A leucine on one of the target's helices, met by side chains from both interface helices of the starting binder, is the most distinctive residue of this site. The target is a putative tetratricopeptide repeat (TPR) protein from Ichthyocystis, possibly a single domain of it, and the binder is a 67-residue minibinder. All structures and outcomes come from prediction rather than measurement, and real binding may differ.

Target sequence: MDKAKQDGENAESEFSDGDLFMSHLFNGGTLAEWEGRSPKLVEMFHYAAVKLYNSGRYDEAHKVFHELVRLNHLNPEYMFGLAACLQKKKKYINAANIYLSSILLDPGVSNIESSFRIAECLIVADKSLDQAEQYLEHVIKSCSGMDDLKNFKSVAEAKLDLLRRNRSSKEKSGGQEEKNKES

Starting binder: SKEERRKKLAIWLNFTQLSLKEAEERLKDLIENGGDEDDIFEVELAIKTFKRIIKEYLKIQKELDND

Backbone model:
Amino acid sequence: MDKAKQDGENAESEFSDGDLFMSHLFNGGTLAEWEGRSPKLVEMFHYAAVKLYNSGRYDEAHKVFHELVRLNHLNPEYMFGLAACLQKKKKYINAANIYLSSILLDPGVSNIESSFRIAECLIVADKSLDQAEQYLEHVIKSCSGMDDLKNFKSVAEAKLDLLRRNRSSKEKSGGQEEKNKES
Amino acid sequence: SKEERRKKLAIWLNFTQLSLKEAEERLKDLIENGGDEDDIFEVELAIKTFKRIIKEYLKIQKELDND
């Protein structure tokens, strides 16, 4: 009973603190008022942001991750969370840039998933498609020899093939550029 | 291995330099066209991160070369 009650209170406390934080932010507050608090409190806000994201509350999760990044712009998990929110909000170029920031801050953090998401963002935005291919090539190479990632590797290979086919088709449909050379 | 770390560093440095150039162009466009303040913040954050990481990665690369 005491352990079950304690677990319930801990879960309720974490969720309640996240709700208080969100209320604070929406009333014009910032994380600056929480600056200097224990790292445990900052971790609780991160956990709340993840729960909001997983519940499909992307605008709210975005606001929490935005403030977490403002407080500590060197945390790769905060960067990843921010980018995931941006991708869900269809802010693809910003998402791609923040995913890259997350990879750069900790190369050991899931750079395979983040690299794949960068490629997804660039493809949907129809931007920097040479880089999108390079990100997919990196994902495929990184998945090689890892049985747990065999299906994911196949997904990345299919996406790269489709991207290359679409680009080749557009180049043929784009017609000739010979007029520019003769000018 | 040391050589593999160097190769990975070079790959990510190249990605970052290309993204920095594009982000700087995007920031200029956002400012000129009165872009959303959250978009501007996020692009400025990315640029700041890219510049810092490029500097740090060049430092690590130098250390790997000396070691």
């Amino acid at each position: 009973m005491d352990k079950a009650k304690q677990d319930g209170e801990n879960a309720e406390s974490e969720f309640s603190d996240g709700d208080l934080f969100m209320s604070h932010l929406f009333n014009g507050g910032t994380l600056a008022e929480w600056e200097g608090r224990s790292p445990k409190l900052v971790e609780m806000f991160h956990y709340a942001a993840v729960k909001l994201y997983n519940s499909g509350r992307y605008d709210e999760a975005h606001k929490v991750f935005h403030e977490l990044v403002r407080l500590n712009h060197l945390n790769p998990e905060y960067m990843f969370g921010l980018a995931a929110c941006l991708q869900k909000k269809k802010k693809y170029i910003n998402a791609a840039n923040i995913y890259l920031s997350s990879i750069l801050l900790d190369p050991g953090v899931s750079n395979i998933e983040s690299s794949f998401r960068i490629a997804e963002c660039l493809i949907v935005a129809d931007k920097s498609l040479d880089q999108a291919e390079q990100y997919l090539e990196h994902v495929i190479k990184s998945c090689s020899g890892m049985d747990d990632l065999k299906n994911f590797k196949s997904v990345a290979e299919a996406k790269l093939d489709l991207l290359r086919r679409n680009r080749s088709s557009k180049e043929k449909s784009g017609g000739q550029e010979e007029k520019n050379k003769e000018s | 291995s040391k050589e593999e770390r160097r190769k990975k560093l070079a790959i990510w440095l190249n990605f970052t330099q290309l993204s920095l150039k594009e982000a700087e162009e995007r920031l200029k466009d956002l400012i000129e066209n009165g872009g959303d303040e959250d978009d501007i913040f996020e692009v400025e954050l990315a640029i700041k991160t890219f510049k810092r990481i490029i500097k740090e990665y060049l430092k690590i690369q130098k250390e790997l070369d000396n070691d």

Substitutions are always in the binder. Each variant is built on and compared with the working design, the best one so far.

Relative to the starting design, p.Glu42Tyr is predicted to bind far worse. Glu42, on binder helix 2, hydrogen-bonds to target His62 and Asn94 and rests against Leu86. The tyrosine variant has no reliable modelled pose, so its contacts cannot explain the loss.

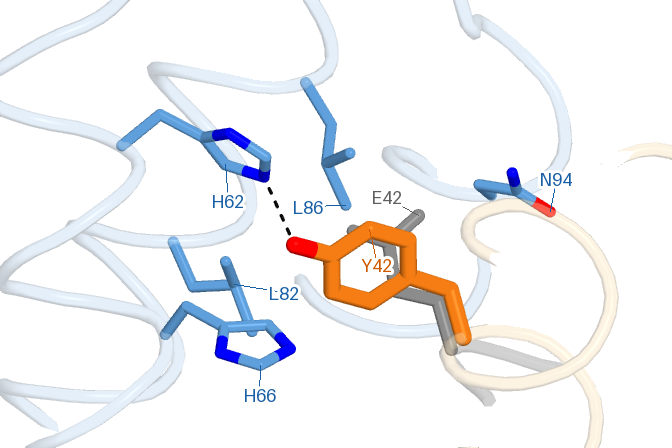
p.Glu42Tyr with target His62, His66, Leu82, Leu86 and Asn94; the old side chain is gray, the new one orange and target residues blue. Throughout, dashed lines are the polar contacts of just the one model drawn; the description keeps to bonds found in a majority of the models.

Following p.Asp38Asn and p.Ala46Ile, the target is predicted to be bound far more weakly. The binder docks differently. Position 38 exchanges faint contact with target His62 and His66 for a hydrogen bond to Lys141, and position 46 moves from target Asn97 to Leu100 and Ile103. Isoleucine may be too bulky for the original fit, although neither substitution is isolated.

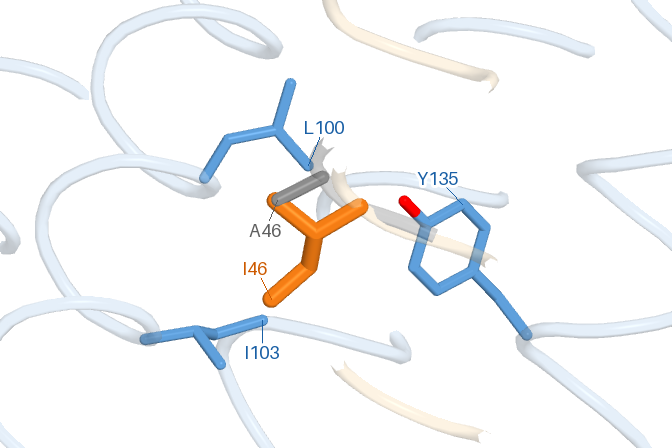
p.Ala46Ile near target Leu100, Ile103 and Tyr135, with the old binder superposed on the new pose.

The prediction for p.Arg26Phe is, in short, far worse. Arg26, on helix 1, hydrogen-bonds to target Asn94, which a phenyl ring cannot do. No dependable pose emerges, suggesting that this polar link helps to position the binder.

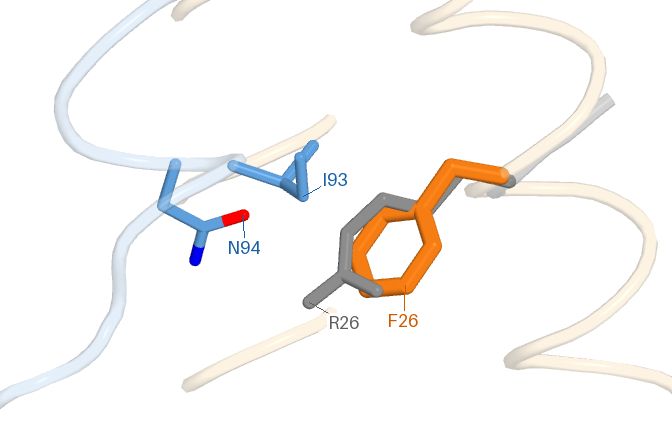
p.Arg26Phe near target Ile93 and Asn94, superposed on the earlier pose.

With p.Phe41His and p.Leu45Met, binding is expected to decrease sharply. On helix 2, Phe41 lies against target His66 and Arg70, and Leu45 against Val69, Met79 and Ile98. The pose changes, and neither replacement keeps a stable contact. Their separate effects are unresolved.

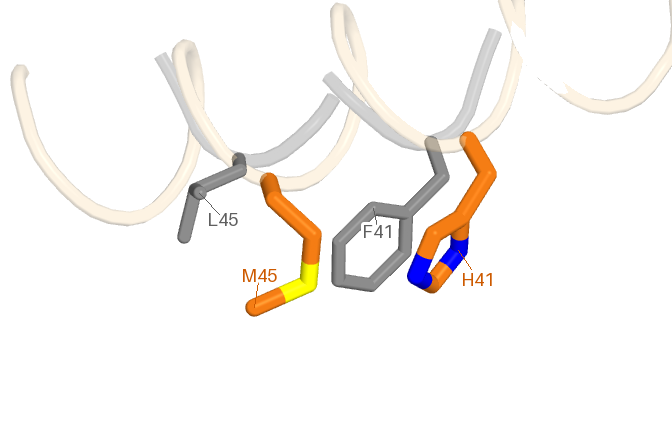
p.Phe41His and p.Leu45Met, with the old binder superposed on the new pose and no target residue close enough to draw.

Relative to the working design, p.Leu9Val is predicted to bind better. Neither side chain at this helix 1 position touches the target consistently, so the contacts do not account for the gain. Val9 is carried forward.

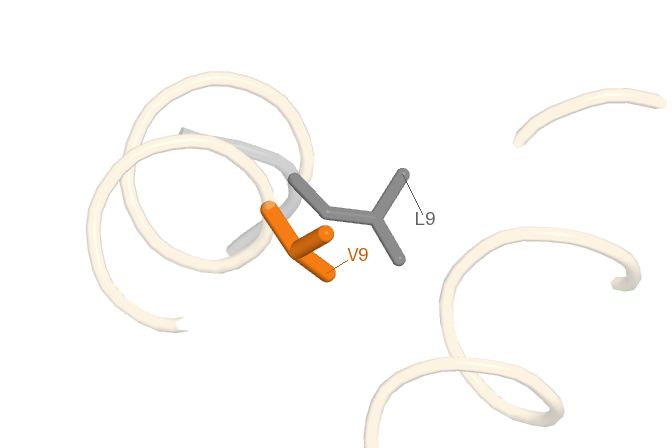
p.Leu9Val, with no target residue close enough to draw.

After p.Thr49Asn, the target is predicted to be bound less well. Thr49, on helix 2, contacts target Ser101 and Leu105, whereas asparagine keeps only Ser101. The more polar amide, which lacks threonine's methyl group, is plausibly a poorer partner for the leucine.

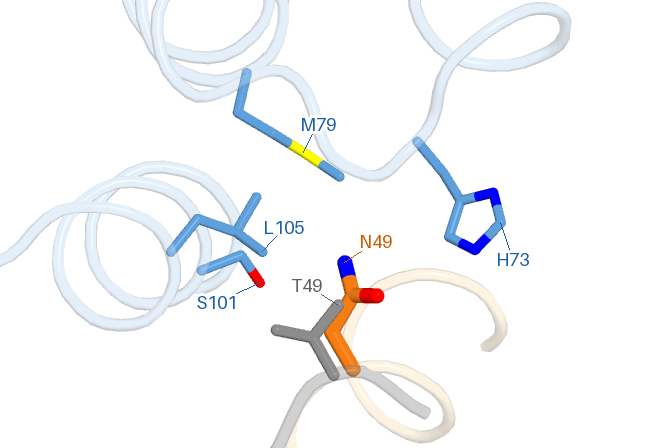
p.Thr49Asn with target His73, Met79, Ser101 and Leu105.

For p.Asp39Tyr with p.Glu42Met, the computed verdict is much worse. Asp39, on helix 2, forms a salt bridge with target Lys91 and, like Glu42, hydrogen-bonds to Asn94. In a different pose, Tyr39 bonds to the target's Leu104 backbone and contacts Pro107, while Met42 meets Ile103, Tyr135 and His138. Removing both carboxylates may release a polar anchor.

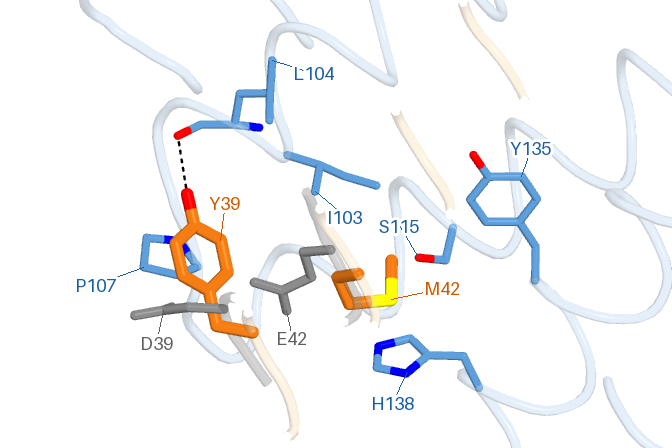
p.Asp39Tyr and p.Glu42Met near target Ile103, Leu104, Pro107, Ser115, Tyr135 and His138, with the old binder superposed on the new pose.

With p.Glu42Leu alone, binding is expected to fall steeply. The binder again shifts, and Leu42 lies against target Ile103, Tyr135 and His138, having lost the hydrogen bonds to His62 and Asn94. A purely hydrophobic side chain appears unable to hold position 42 at its original site.

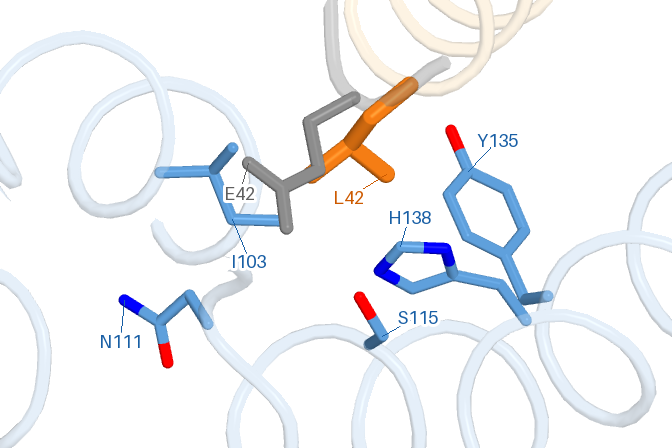
p.Glu42Leu near target Ile103, Asn111, Ser115, Tyr135 and His138, with the old binder superposed on the new pose.

Compared with the working design, p.Leu45Glu with p.Ala46Gly is predicted to bind far worse. No trustworthy pose is obtained. Glutamate would bring a charge to target Val69, Met79 and Ile98, and glycine could loosen the helix where Ala46 meets target Asn97. Either may contribute.

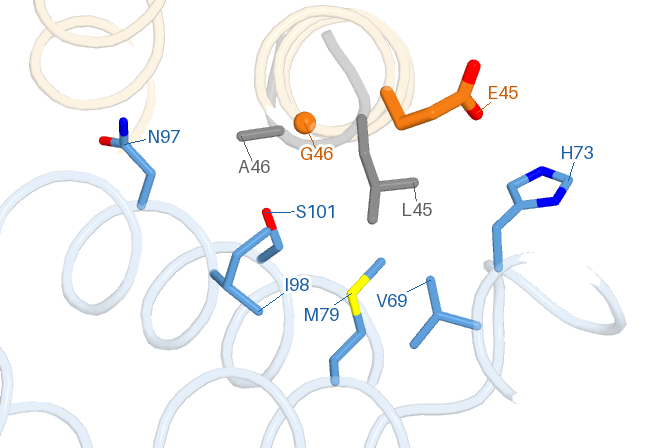
p.Leu45Glu and p.Ala46Gly near target Val69, His73, Met79, Asn97, Ile98 and Ser101, superposed on the earlier pose.

Following p.Glu22Asn and p.Leu45Ala, predicted binding is much weaker. Glu22, on helix 1, hydrogen-bonds to target Ser128 and Gln131, but the shorter asparagine only grazes Ser128. Ala45 gives up target Val69 and Ile98 and scarcely reaches Met79. New contacts from binder Phe41 to target Val69 and from binder Lys48 to target His73 apparently do not compensate for the combined losses.

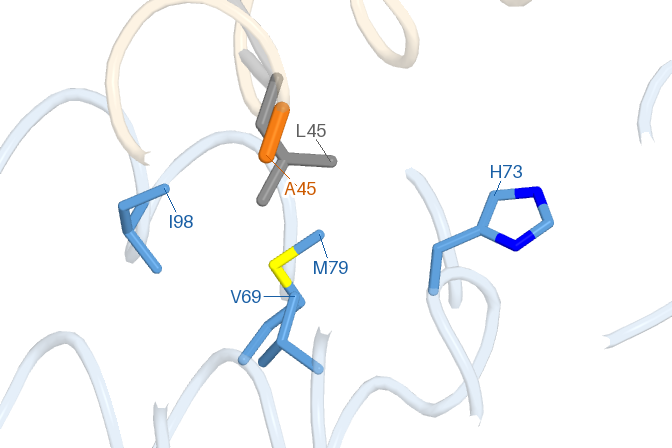
p.Leu45Ala with target Val69, His73, Met79 and Ile98.

In brief, p.Phe41Asn is predicted to be far worse. The ring that covers target His66 and Arg70 gives way to a small amide, and the pose becomes uncertain. A broad aromatic face seems to matter here.

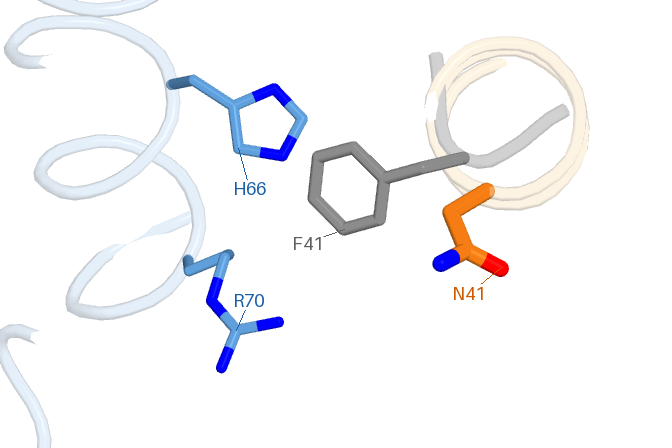
p.Phe41Asn near target His66 and Arg70, superposed on the earlier pose.

Once p.Trp12Phe is introduced, binding is expected to decrease greatly. Trp12, on helix 1, spans target Leu100, Ile103, Asn111 and His138, and the smaller ring misses Asn111. Binder Glu22 also loses its bond to target Gln131, although binder Asp38 and Tyr57 gain contact with target His62 and Leu104, respectively. The full indole may be needed to seat this helix.

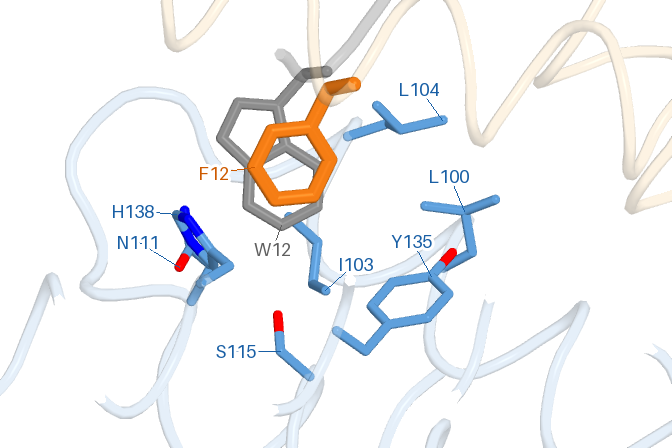
p.Trp12Phe with target Leu100, Ile103, Leu104, Asn111, Ser115, Tyr135 and His138.

Relative to the working design, p.Glu42Tyr with p.Thr49Ile is predicted to bind better. Tyr42 hydrogen-bonds to target His62 and His66 and fits against His66, Leu82, Leu86 and Asn94, offering both a polar tip and a ring to this mixed surface. Ile49 keeps target Ser101 and Leu105, while binder Leu45 loses target Val69. Tyrosine fares badly in the starting design, so its value may depend on Ile49, Val9 or both. Both substitutions are carried forward.

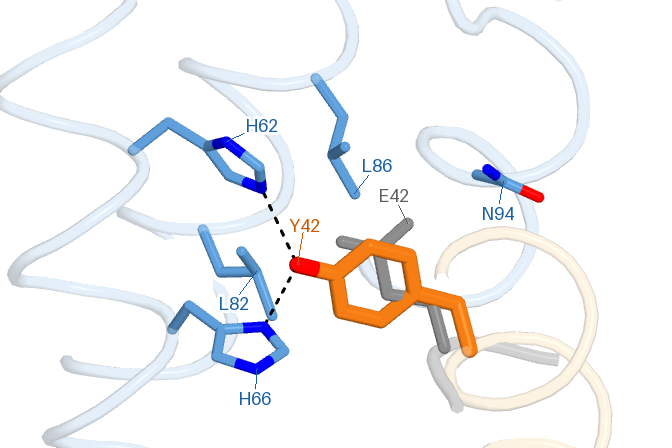
p.Glu42Tyr with target His62, His66, Leu82, Leu86 and Asn94.

After p.Arg26Glu and p.Ile49Thr, the target is predicted to be bound less well. Glu26 loses the arginine's contact with target Ile93 and its hydrogen bond to Asn94. Thr49 still touches target Ser101 and Leu105. The visible loss is at position 26, but the less hydrophobic threonine may also contribute.

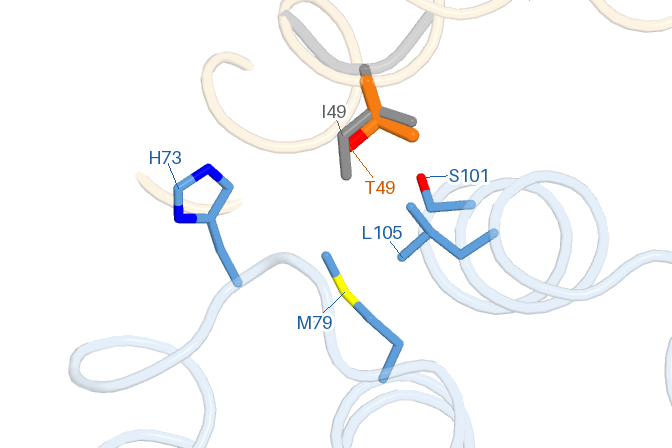
p.Ile49Thr with target His73, Met79, Ser101 and Leu105.

In a word, the prediction for p.Leu45Val is neutral. Leu45 now lies against target His73 and Met79, which the shorter valine only brushes. Binder Phe41 gains contact with target Val69, perhaps offsetting this. Leu45 is retained.

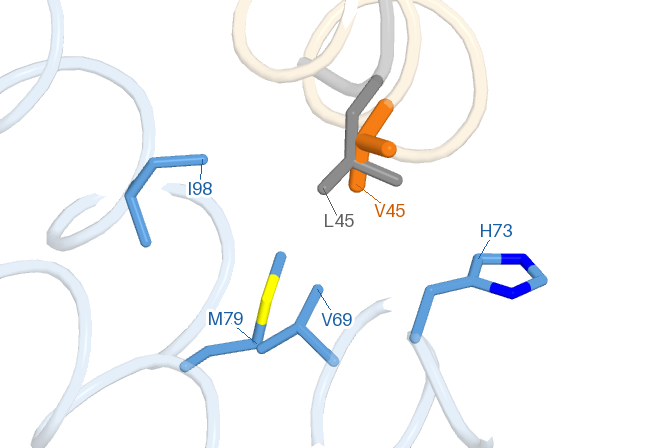
p.Leu45Val with target Val69, His73, Met79 and Ile98.

With p.Phe41Tyr, binding is expected to stay about level. Both rings rest on target His66, and the hydroxyl adds no hydrogen bond, consistent with the ring being the useful feature. Phe41 is retained.

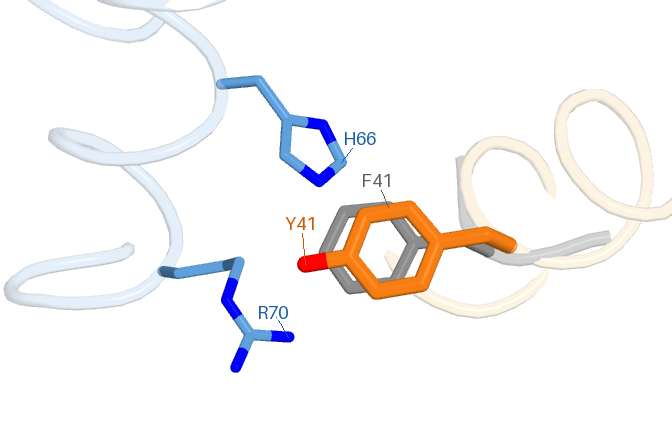
p.Phe41Tyr with target His66 and Arg70.

Compared with the working design, p.Ile53Lys is predicted to bind better. Ile53, on helix 2, contacts target Leu104. Lysine preserves that contact and adds a hydrogen bond to the Leu104 backbone, and binder Ile49 and Tyr57 also settle against this leucine. A long aliphatic stem ending in a donor appears to suit the spot. Lys53 is carried forward.

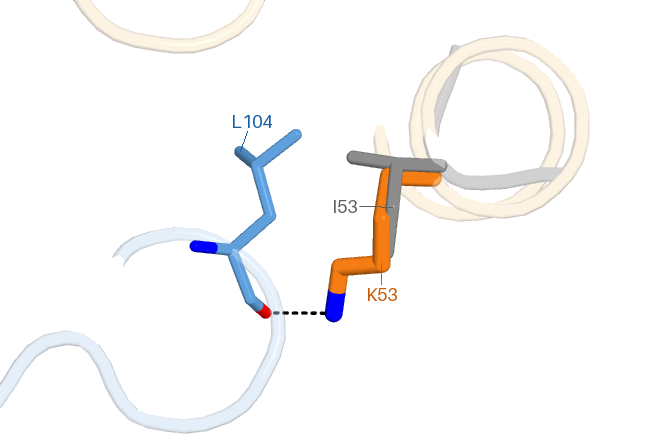
p.Ile53Lys with target Leu104.

Following p.Leu45Val and p.Arg52His, the target is predicted to be bound about as well as before. Val45 loses target His73 and only skims Met79, and His52 gives up the arginine's marginal contact with target Leu74. Binder Phe41 gains target Val69 and binder Ile49 gains target Leu105, which may balance these losses. Neither substitution is kept.

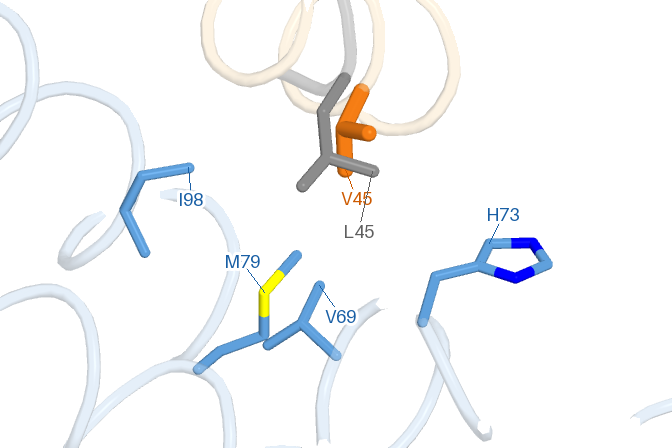
p.Leu45Val with target Val69, His73, Met79 and Ile98.

The best design overall carries p.Leu9Val, p.Glu42Tyr, p.Thr49Ile and p.Ile53Lys. It is predicted to bind far better than the starting design, with a confidently modelled interface.

Final binder: SKEERRKKVAIWLNFTQLSLKEAEERLKDLIENGGDEDDIFYVELAIKIFKRKIKEYLKIQKELDND

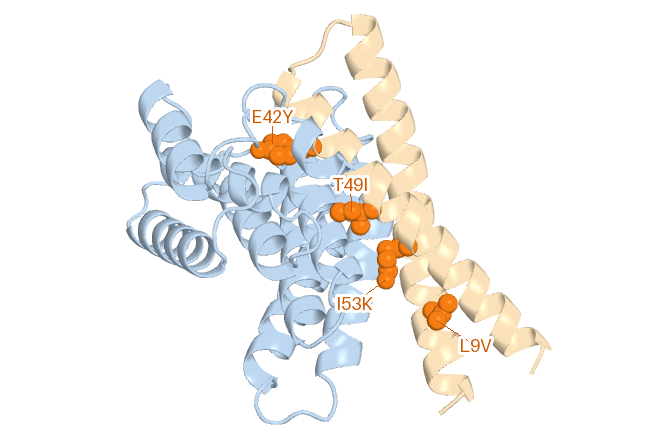
The final complex, with the target pale blue, the binder pale orange and side chains that differ from the start as orange spheres.

The predictions favor a binder that surrounds target Leu104, here with Thr16, Ile49, Phe50 and Tyr57, and with a lysine at 53 that also bonds to its backbone. They favor tryptophan at 12 against target Leu100, Ile103, Asn111 and His138, and phenylalanine or tyrosine at 41 against target His66. Position 42 appears to need hydrogen bonding to target His62, supplied by glutamate or, in the Val9 and Ile49 background, by tyrosine. Position 45 accepts leucine or valine once Tyr42 and Ile49 are present.

The favored designs also keep binder Arg26 and Asp39 at target Asn94, Asp39 paired with target Lys91, and binder Glu22 at target Ser128 and Gln131, although positions 22 and 39 are tested only in combination, as is Ala46. The predictions argue against phenylalanine at 12 or 26, asparagine at 41 or 49, and a purely hydrophobic side chain at 42.